The target is mitochondrial glutaredoxin-2.

Target sequence: MSKAAAKEFADAAIVGNKVVVFSKSYCPFCKKAKAALRDAGLTDFKVIELEDMDNMDAIQDYMLELTKGRSVPRVFIGGKFVGGGDDVAKLQSQGKLKPMLQKVGAL

Starting nanobody, numbered sequentially along its chain: EVQLVESGGGLVQPGGSLTLSCAASGFTGIFSSMAWYRQAPGKKRELVAYISGKGNAVYMKSVKGRFTISRDNAKNSVYLQMNSLRAEDTAVYYCAATLRLGPHQYWGQGTLVTVSS

In silico complex, binder last:
């Protein structure tokens, strides 16, 4: 199991995309986060479905180190961790998500 | 300026093999990562395999053990060896590359792989 490969992959995804969601497709909180992003007007964003990845556990272990949480979703906007599913939904309900997305040029 | 060109696609029978190649031009450094993506008709583009500048690879579960990604930093090239091909591997395969300092991901125009009897 390569911790270095998981770190390098995750960092590249976070740096290389205006918005990235580390996700599991069957997870209700992941669906909630994706819905909040779409409701804010975002039609295309990077989604990494961890259950499809050979090194899922290593990526989640790295998410624990990086964000203090191993659970999905892990949502990054402009290279910064913004939260899990409930956090992103809260940002949307407060009207904060769209300005954040505009600031990084995602909208 | 940066241009990625894929090659090696084609028609192959199930169980067959293909090697995809992607060469970058217009860039003299080393990409921090290179990857292969694929998109089947009517489906979203999905990651197939990723390789870092140090050669550390990540794969989709569905291709692990059948596909191997490799890179040649001197040629700014990335390769995908595809063995034991299946009909579900049919897709347009895209090369992607990422610079160390930027959020930009560069994309090729794609090469078609068709797996059919």
């Amino acid at each position: 199991m390569s911790k270095a490969a998981a770190k390098e992959f995750a960092d590249a995804a976070i740096v290389g995309n205006k918005v990235v969601v580390f996700s599991k497709s069957y997870c209700p909180f992941c669906k909630k986060a994706k819905a909040a992003l779409r409701d804010a007007g975002l039609t295309d964003f990077k989604v990494i479905e961890l259950e499809d990845m050979d090194n899922m556990d290593a990526i989640q272990d790295y998410m624990l180190e990086l964000t203090k949480g191993r659970s999905v979703p892990r949502v990054f906007i402009g290279g910064k961790f913004v939260g899990g599913g409930d956090d992103v939904a809260k940002l949307q309900s407060q009207g904060k998500l769209k300005p954040m997305l505009q600031k990084v040029g995602a909208l | 300026e940066v241009q990625l060109v894929e090659s090696g696609g084609g028609l192959v029978q199930p169980g067959g093999s293909l090697t995809l190649s992607c060469a970058a031009s217009g860039f003299t450094g080393i990409f921090s990562s290179m990857a292969w993506y694929r998109q089947a008709p009517g489906k979203k583009r999905e990651l197939v395999a990723y390789i870092s500048g140090k050669g550390n690879a990540v794969y989709m579960k569905s291709v692990k053990g059948r596909f191997t990604i490799s890179r040649d930093n001197a040629k700014n090239s990335v390769y995908l060896q595809m063995n034991s091909l299946r009909a579900e591997d049919t897709a347009v395969y895209y090369c992607a590359a990422t610079l160390r300092l930027g959020p930009h991901q560069y994309w090729g125009q794609g090469t078609l792989v068709t797996v059919s009897s």

Every structure and every effect on binding here is computed rather than measured, reflecting how a structure prediction model judges the interface.

## Positions 54 and 57

What does K54->R + A57->T do in the nanobody's CDR2? It is predicted to impair binding, so the starting design remains the current lead. Originally, K54 only grazes target E8 and A57 grazes target A5. The mutant cannot be placed reliably on the target, and such faint contacts do not reveal which mutation is responsible.

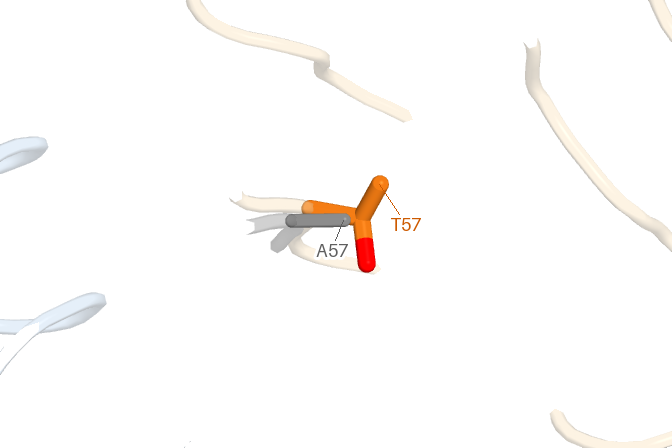
A57->T, with the old side chain gray and the new one orange; target residues, blue in these close-ups, are too distant to appear here. The close-ups each come from a single predicted structure, whose polar contacts are dashed; a bond that most other predictions lack is treated as absent in the text.

## Position 105

Does adding a negative charge to CDR3 with Q105->E matter? Predicted binding is essentially unchanged, and the mutation is not kept. Neither the glutamine nor the similarly sized glutamate makes a lasting contact with the target, so in this design the charge appears to have no partner.

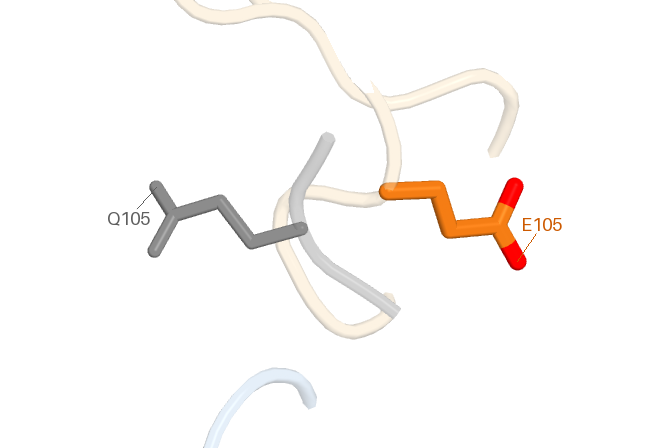
Q105->E, with no target residue near enough to draw.

## Position 59

How does Y59->N in CDR2 fare? The mutant ranks lower and is set aside. Asparagine keeps the backbone-to-backbone hydrogen bond with target D54 and adds a backbone hydrogen bond to target N55, while binder V58 gains contact with target M53. However, binder K61 loses its hydrogen bond to the backbone of target E51. The tyrosine ring may help position the neighboring stretch of nanobody.

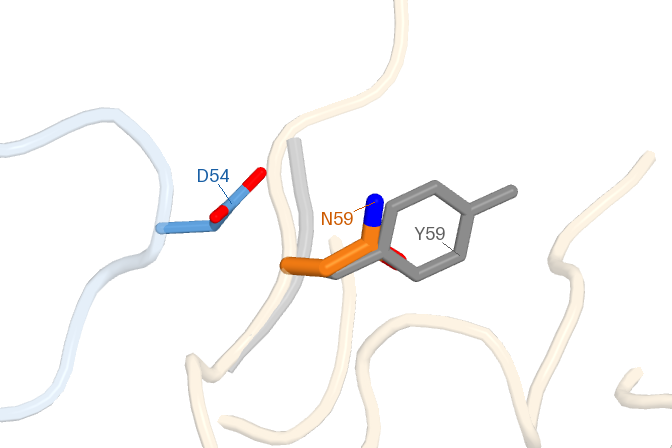
Y59->N beside target D54.

## Positions 58 and 59

What if two CDR2 neighbors change together, as V58->Q + Y59->F? Predicted binding is greatly reduced, and the current lead stands. V58 rests against target A5, F9 and N55, and Y59 bonds through its backbone to target D54, but the mutant has no dependable placement. A polar glutamine probably suits that largely nonpolar patch poorly, though its effect cannot be separated from losing the tyrosine hydroxyl.

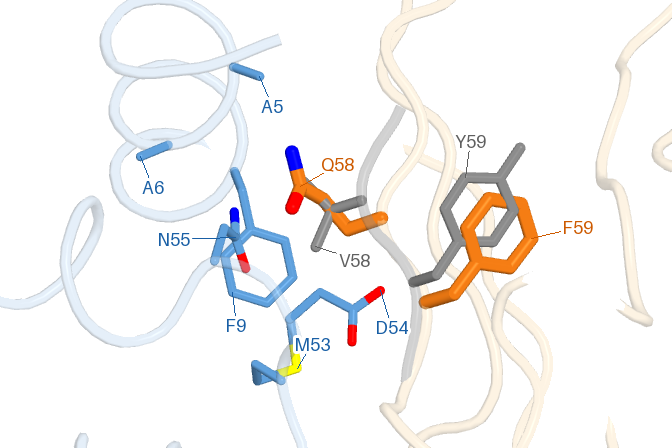
V58->Q + Y59->F with target A5, F9, M53, D54 and N55.

## Positions 52 and 59

Where does S52->Y + Y59->N, also in CDR2, rank? Far lower, so both are dropped. S52 touches and hydrogen-bonds to target E8, and Y59 pairs with the backbone of target D54; after the change, no convincing complex emerges. Since Y59->N alone costs less, the bulky tyrosine at 52 likely adds harm by crowding a spot where serine fits.

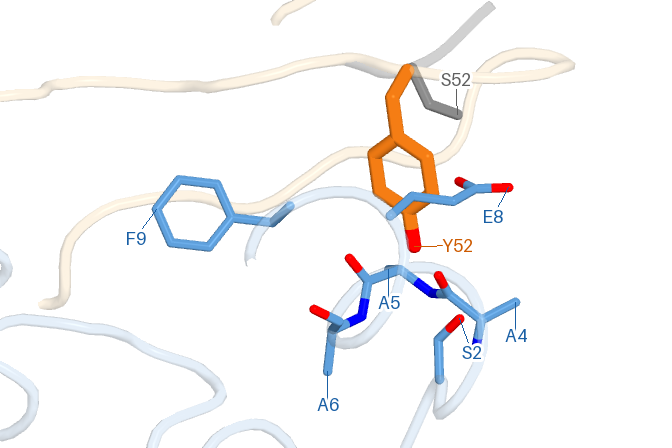
S52->Y overlaid on the earlier design's pose, near target A4, A5, E8 and F9.

## Positions 59 and 102

What comes of Y59->L + G102->A, spanning CDR2 and CDR3? The pair is predicted to diminish binding and is not kept. Leucine preserves the backbone bond to target D54, but binder K61 stops resting against target D52. A102 brushes target V15 and G16, where glycine brushed only V15. The disturbance at K61 again hints at a supporting role for Y59, although alanine could contribute.

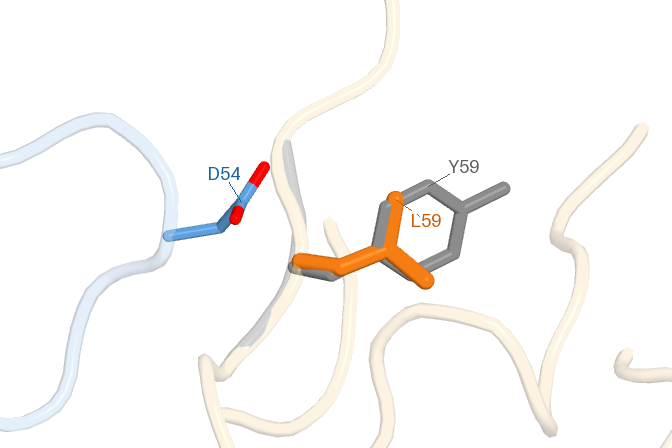
Y59->L next to target D54.

## Position 58

Suppose the only mutation is V58->Y in CDR2: what follows? By the model, this mutant is much less likely to bind, and valine stays. Its fit against target A5, F9 and N55 gives way to an uncertain placement. With glutamine also faring badly as part of a pair, this site seems to favor a compact nonpolar side chain over a longer one with a polar tip.

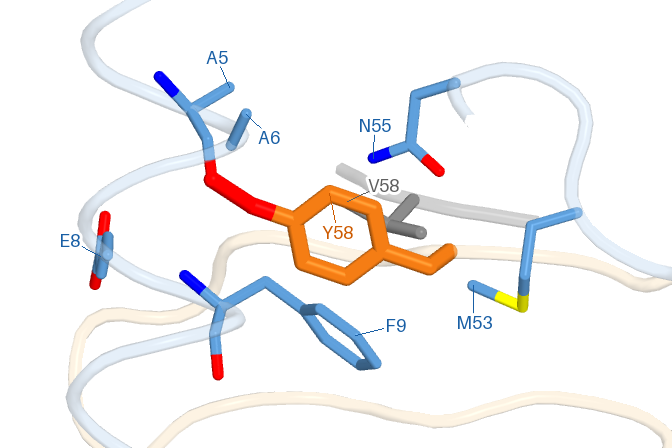
V58->Y among target A5, E8, F9, M53 and N55.

## Position 102

And G102->D, in CDR3? It is predicted to improve binding, and the mutant becomes the current lead. Glycine lightly touches target V15, whereas aspartate has no persistent target contact, so the contacts do not explain the gain. Replacing a flexible glycine might restrict the loop's shape, but that is conjecture.

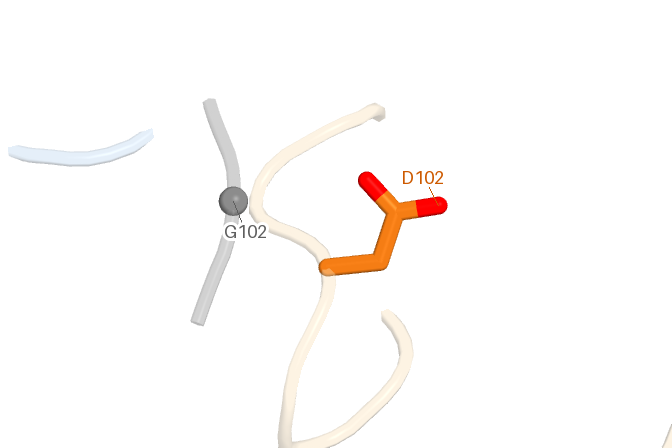
G102->D, with no target residue within drawing distance.

## Positions 50 and 59

How does CDR2 respond to Y50->M + Y59->N? Predicted binding is sharply reduced, and neither mutation is retained. In the current lead, Y50 lies against target F9 and hydrogen-bonds to the backbone of target E8, while Y59 bonds to target D54. The mutant finds no reliable position. Methionine offers neither ring nor hydroxyl, which plausibly adds to the cost already seen for Y59->N.

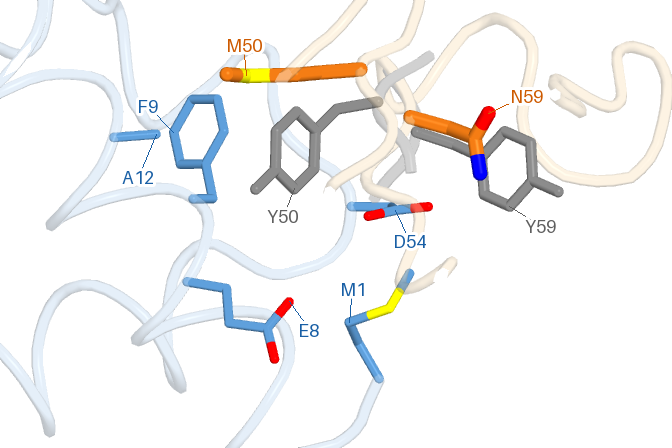
Y50->M + Y59->N with target E8, F9, A12 and D54.

## Positions 29, 54 and 105

What about one mutation in each CDR, G29->F + K54->R + Q105->E? This mutant ranks higher and takes over as the current lead. R54 forms a salt bridge with target E8, which lysine only grazed. Position 105, previously unengaged, now touches target N17 and forms a salt bridge with target K46. Position 29 has no lasting contact before or after.

Binder Y50 also reaches target A12, and binder H104 pairs backbones with target G16. The salt bridges are a plausible source of the gain, but no single mutation can be credited. Q105->E alone was neutral earlier and K54->R belonged to a losing pair, so context appears to matter.

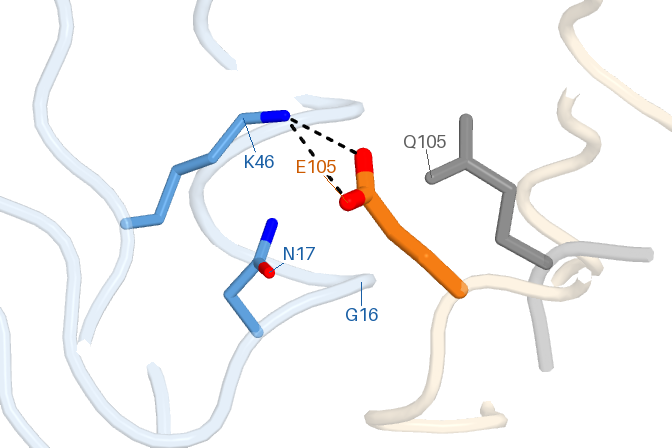
Q105->E with target G16, N17 and K46.

## Positions 50 and 54

Which way does Y50->K + R54->N in CDR2 move the prediction? The mutant ranks far lower and is discarded. Y50 covers target E8, F9 and A12, and R54 pairs with the charge of E8; with both replaced, the model cannot settle on a complex. Lysine probably fits the nonpolar surface poorly, and neutral asparagine cannot form a salt bridge.

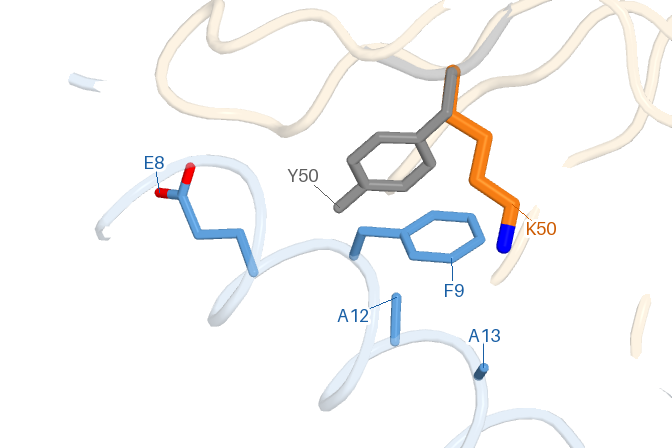
Y50->K superimposed on the earlier design's pose, with target E8, F9, A12 and A13.

## Positions 58 and 104

What happens with V58->Q + H104->K, in CDR2 and CDR3? They are predicted to impair binding severely, leaving the current lead in place. V58 sits against target A5, F9 and N55, and H104 shares a backbone hydrogen bond with target G16, but the mutant yields no trustworthy arrangement. This fits the suspected need for a compact residue at 58, without clearing the lysine.

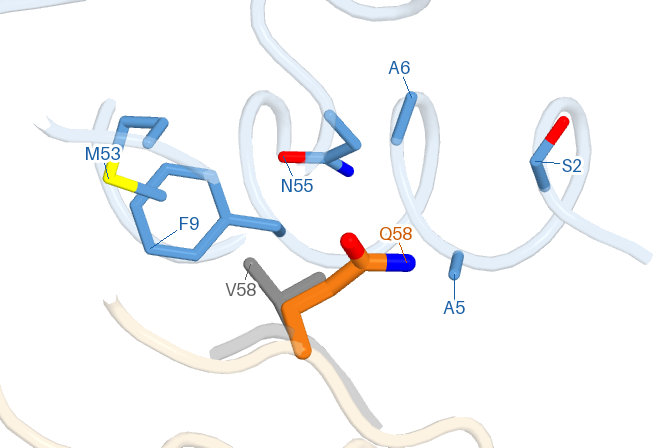
V58->Q placed on the earlier design's pose, near target A5, F9, M53 and N55.

## Positions 100 and 103

How does R100->F + P103->R in CDR3 turn out? Predicted binding is improved, and both mutations join the current lead. F100 lightly touches target V15, where arginine had no stable contact. R103 settles against V15, replacing proline's glancing contacts with target V15 through K18.

Binder H104 loses its backbone bond to target G16, and binder E105 no longer rests on target N17. Better coverage of the nonpolar V15 may outweigh those losses, since even arginine has a hydrocarbon stem to offer.

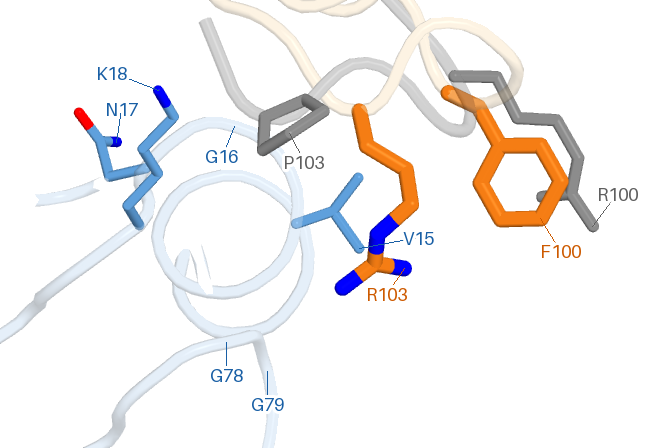
R100->F + P103->R with target V15, G16, N17, K18, G78 and G79.

## Position 50

What does Y50->K do on its own? By the model, it makes the nanobody far less likely to bind, so CDR2 keeps its tyrosine. Y50 spans target E8, F9 and A12 and hydrogen-bonds to the E8 backbone, whereas the lysine mutant has no credible docking position. Together with the methionine pair, this suggests that a flexible chain cannot stand in for the ring and its hydroxyl.

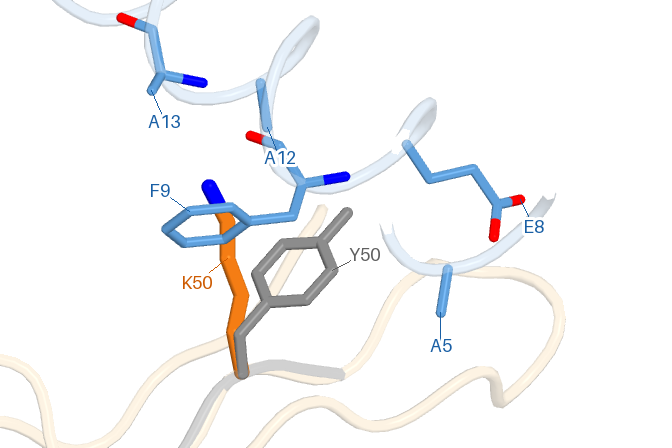
Y50->K laid over the earlier design's pose, beside target A5, E8, F9 and A12.

## Positions 33 and 100

Does S33->Y + F100->L, in CDR1 and CDR3, help or hurt? It is predicted to diminish binding greatly and is not adopted. Y33 presses against target E8 and A12, where serine only skimmed A12, and L100 contacts target V15 more fully than phenylalanine does. These contacts do not account for the drop: more contact need not mean better predicted binding.

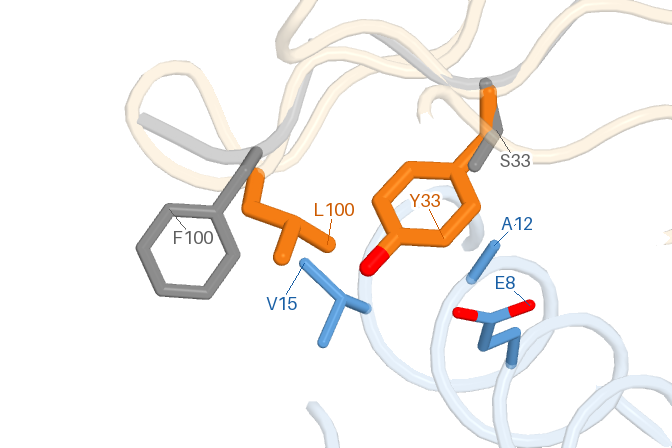
S33->Y + F100->L with target E8, A12 and V15.

## Positions 59, 100 and 105

Where does Y59->M + F100->E + E105->R, across CDR2 and CDR3, land? It ranks far below the current lead and is dropped. Beforehand, Y59 bonds to target D54, F100 brushes target V15, and E105 engages target G16 and K46. Afterward, no placement is dependable. Arginine would face the like charge of K46, and glutamate would bring charge near nonpolar V15, but any of the three mutations could contribute.

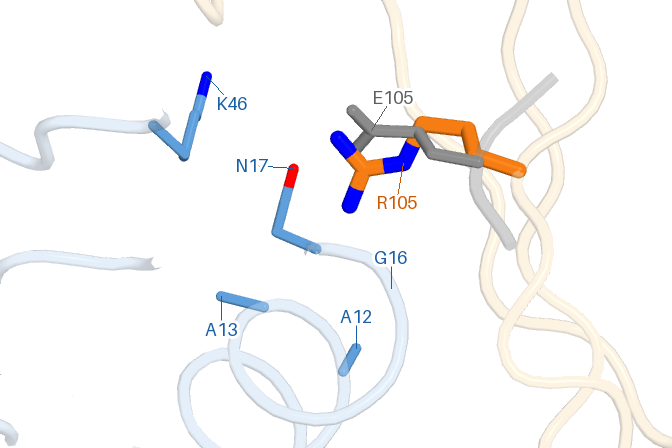
E105->R near target G16, N17 and K46.

## Positions 53 and 104

What do two arginines, G53->R + H104->R, bring to CDR2 and CDR3? They are predicted to boost binding, and the mutant becomes the current lead. Position 53 still lacks a lasting contact, and position 104 still only skims target V15 and G16. Elsewhere, binder E105 gains a hydrogen bond to target N17, while binder K44 approaches target R38, a potentially repulsive pairing. The benefit may therefore be indirect.

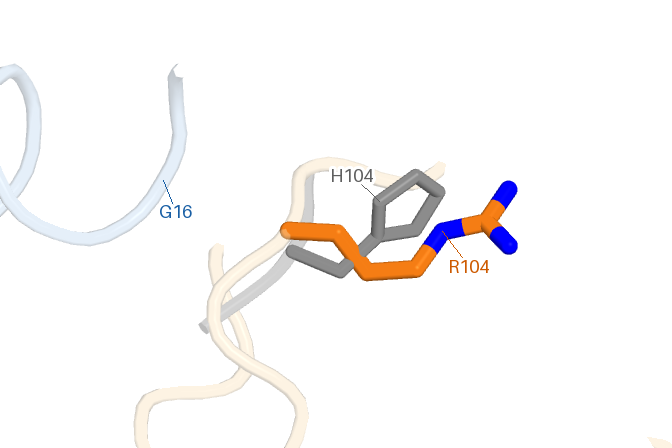
H104->R beside target G16.

## Positions 54 and 105

What is the effect of R54->H + E105->Q, in CDR2 and CDR3? Predicted binding is reduced, and the current lead holds. Histidine hydrogen-bonds to target E8, which R54 by now only grazes. Glutamine keeps the backbone bond to target G16, but loses the packing there, the hydrogen bond to target N17 and the salt bridge with target K46. Those losses seem the likelier cause, though the pair does not isolate them.

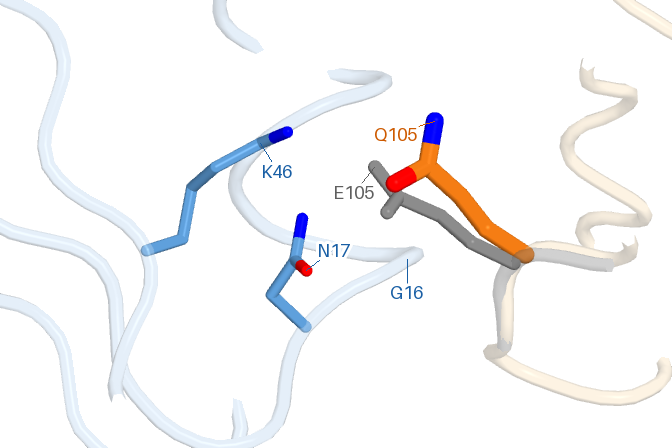
E105->Q with target G16, N17 and K46.

## What the predictions favor

The best design overall carries G29->F + G53->R + K54->R + R100->F + G102->D + P103->R + H104->R + Q105->E. It ranks far above the start, and its interface is predicted with confidence.

Its sequence: EVQLVESGGGLVQPGGSLTLSCAASGFTFIFSSMAWYRQAPGKKRELVAYISRRGNAVYMKSVKGRFTISRDNAKNSVYLQMNSLRAEDTAVYYCAATLFLDRREYWGQGTLVTVSS

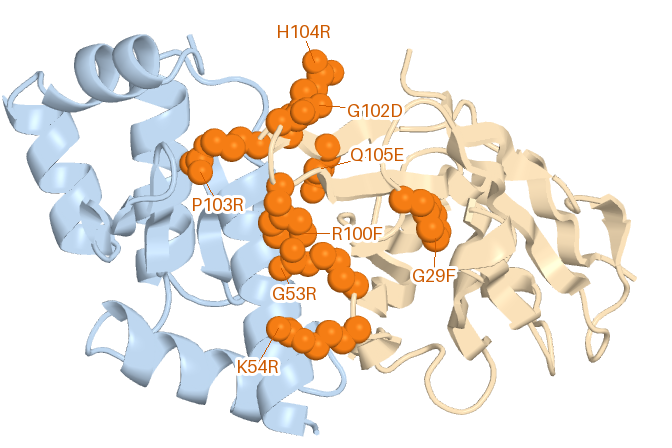
The whole final complex, with the target pale blue, the binder pale orange and side chains that differ from the start as orange spheres.

The predictions favor a nonpolar core around target F9, built from binder L47, a tyrosine at 50 and a compact valine at 58. Beside it, the binder's small polar S52 and N56 hydrogen-bond to target E8. Binder Y59 and K61 pair backbones with target D54 and D52, and binder K64 supplies a positive partner for D54.

In CDR3, they favor glutamate at 105, facing target G16, N17 and K46, and the combination of F100 and R103 against target V15. Every improving mutant includes a change in this loop and leaves the core residues intact.

They disfavor flexible replacements for binder Y50, larger side chains at 58 and probably 52, and, less certainly, removing the negative charge at 105 once it is paired. Tyrosine is also best kept at 59, since every mutant replacing it ranks lower, even when its backbone bond survives.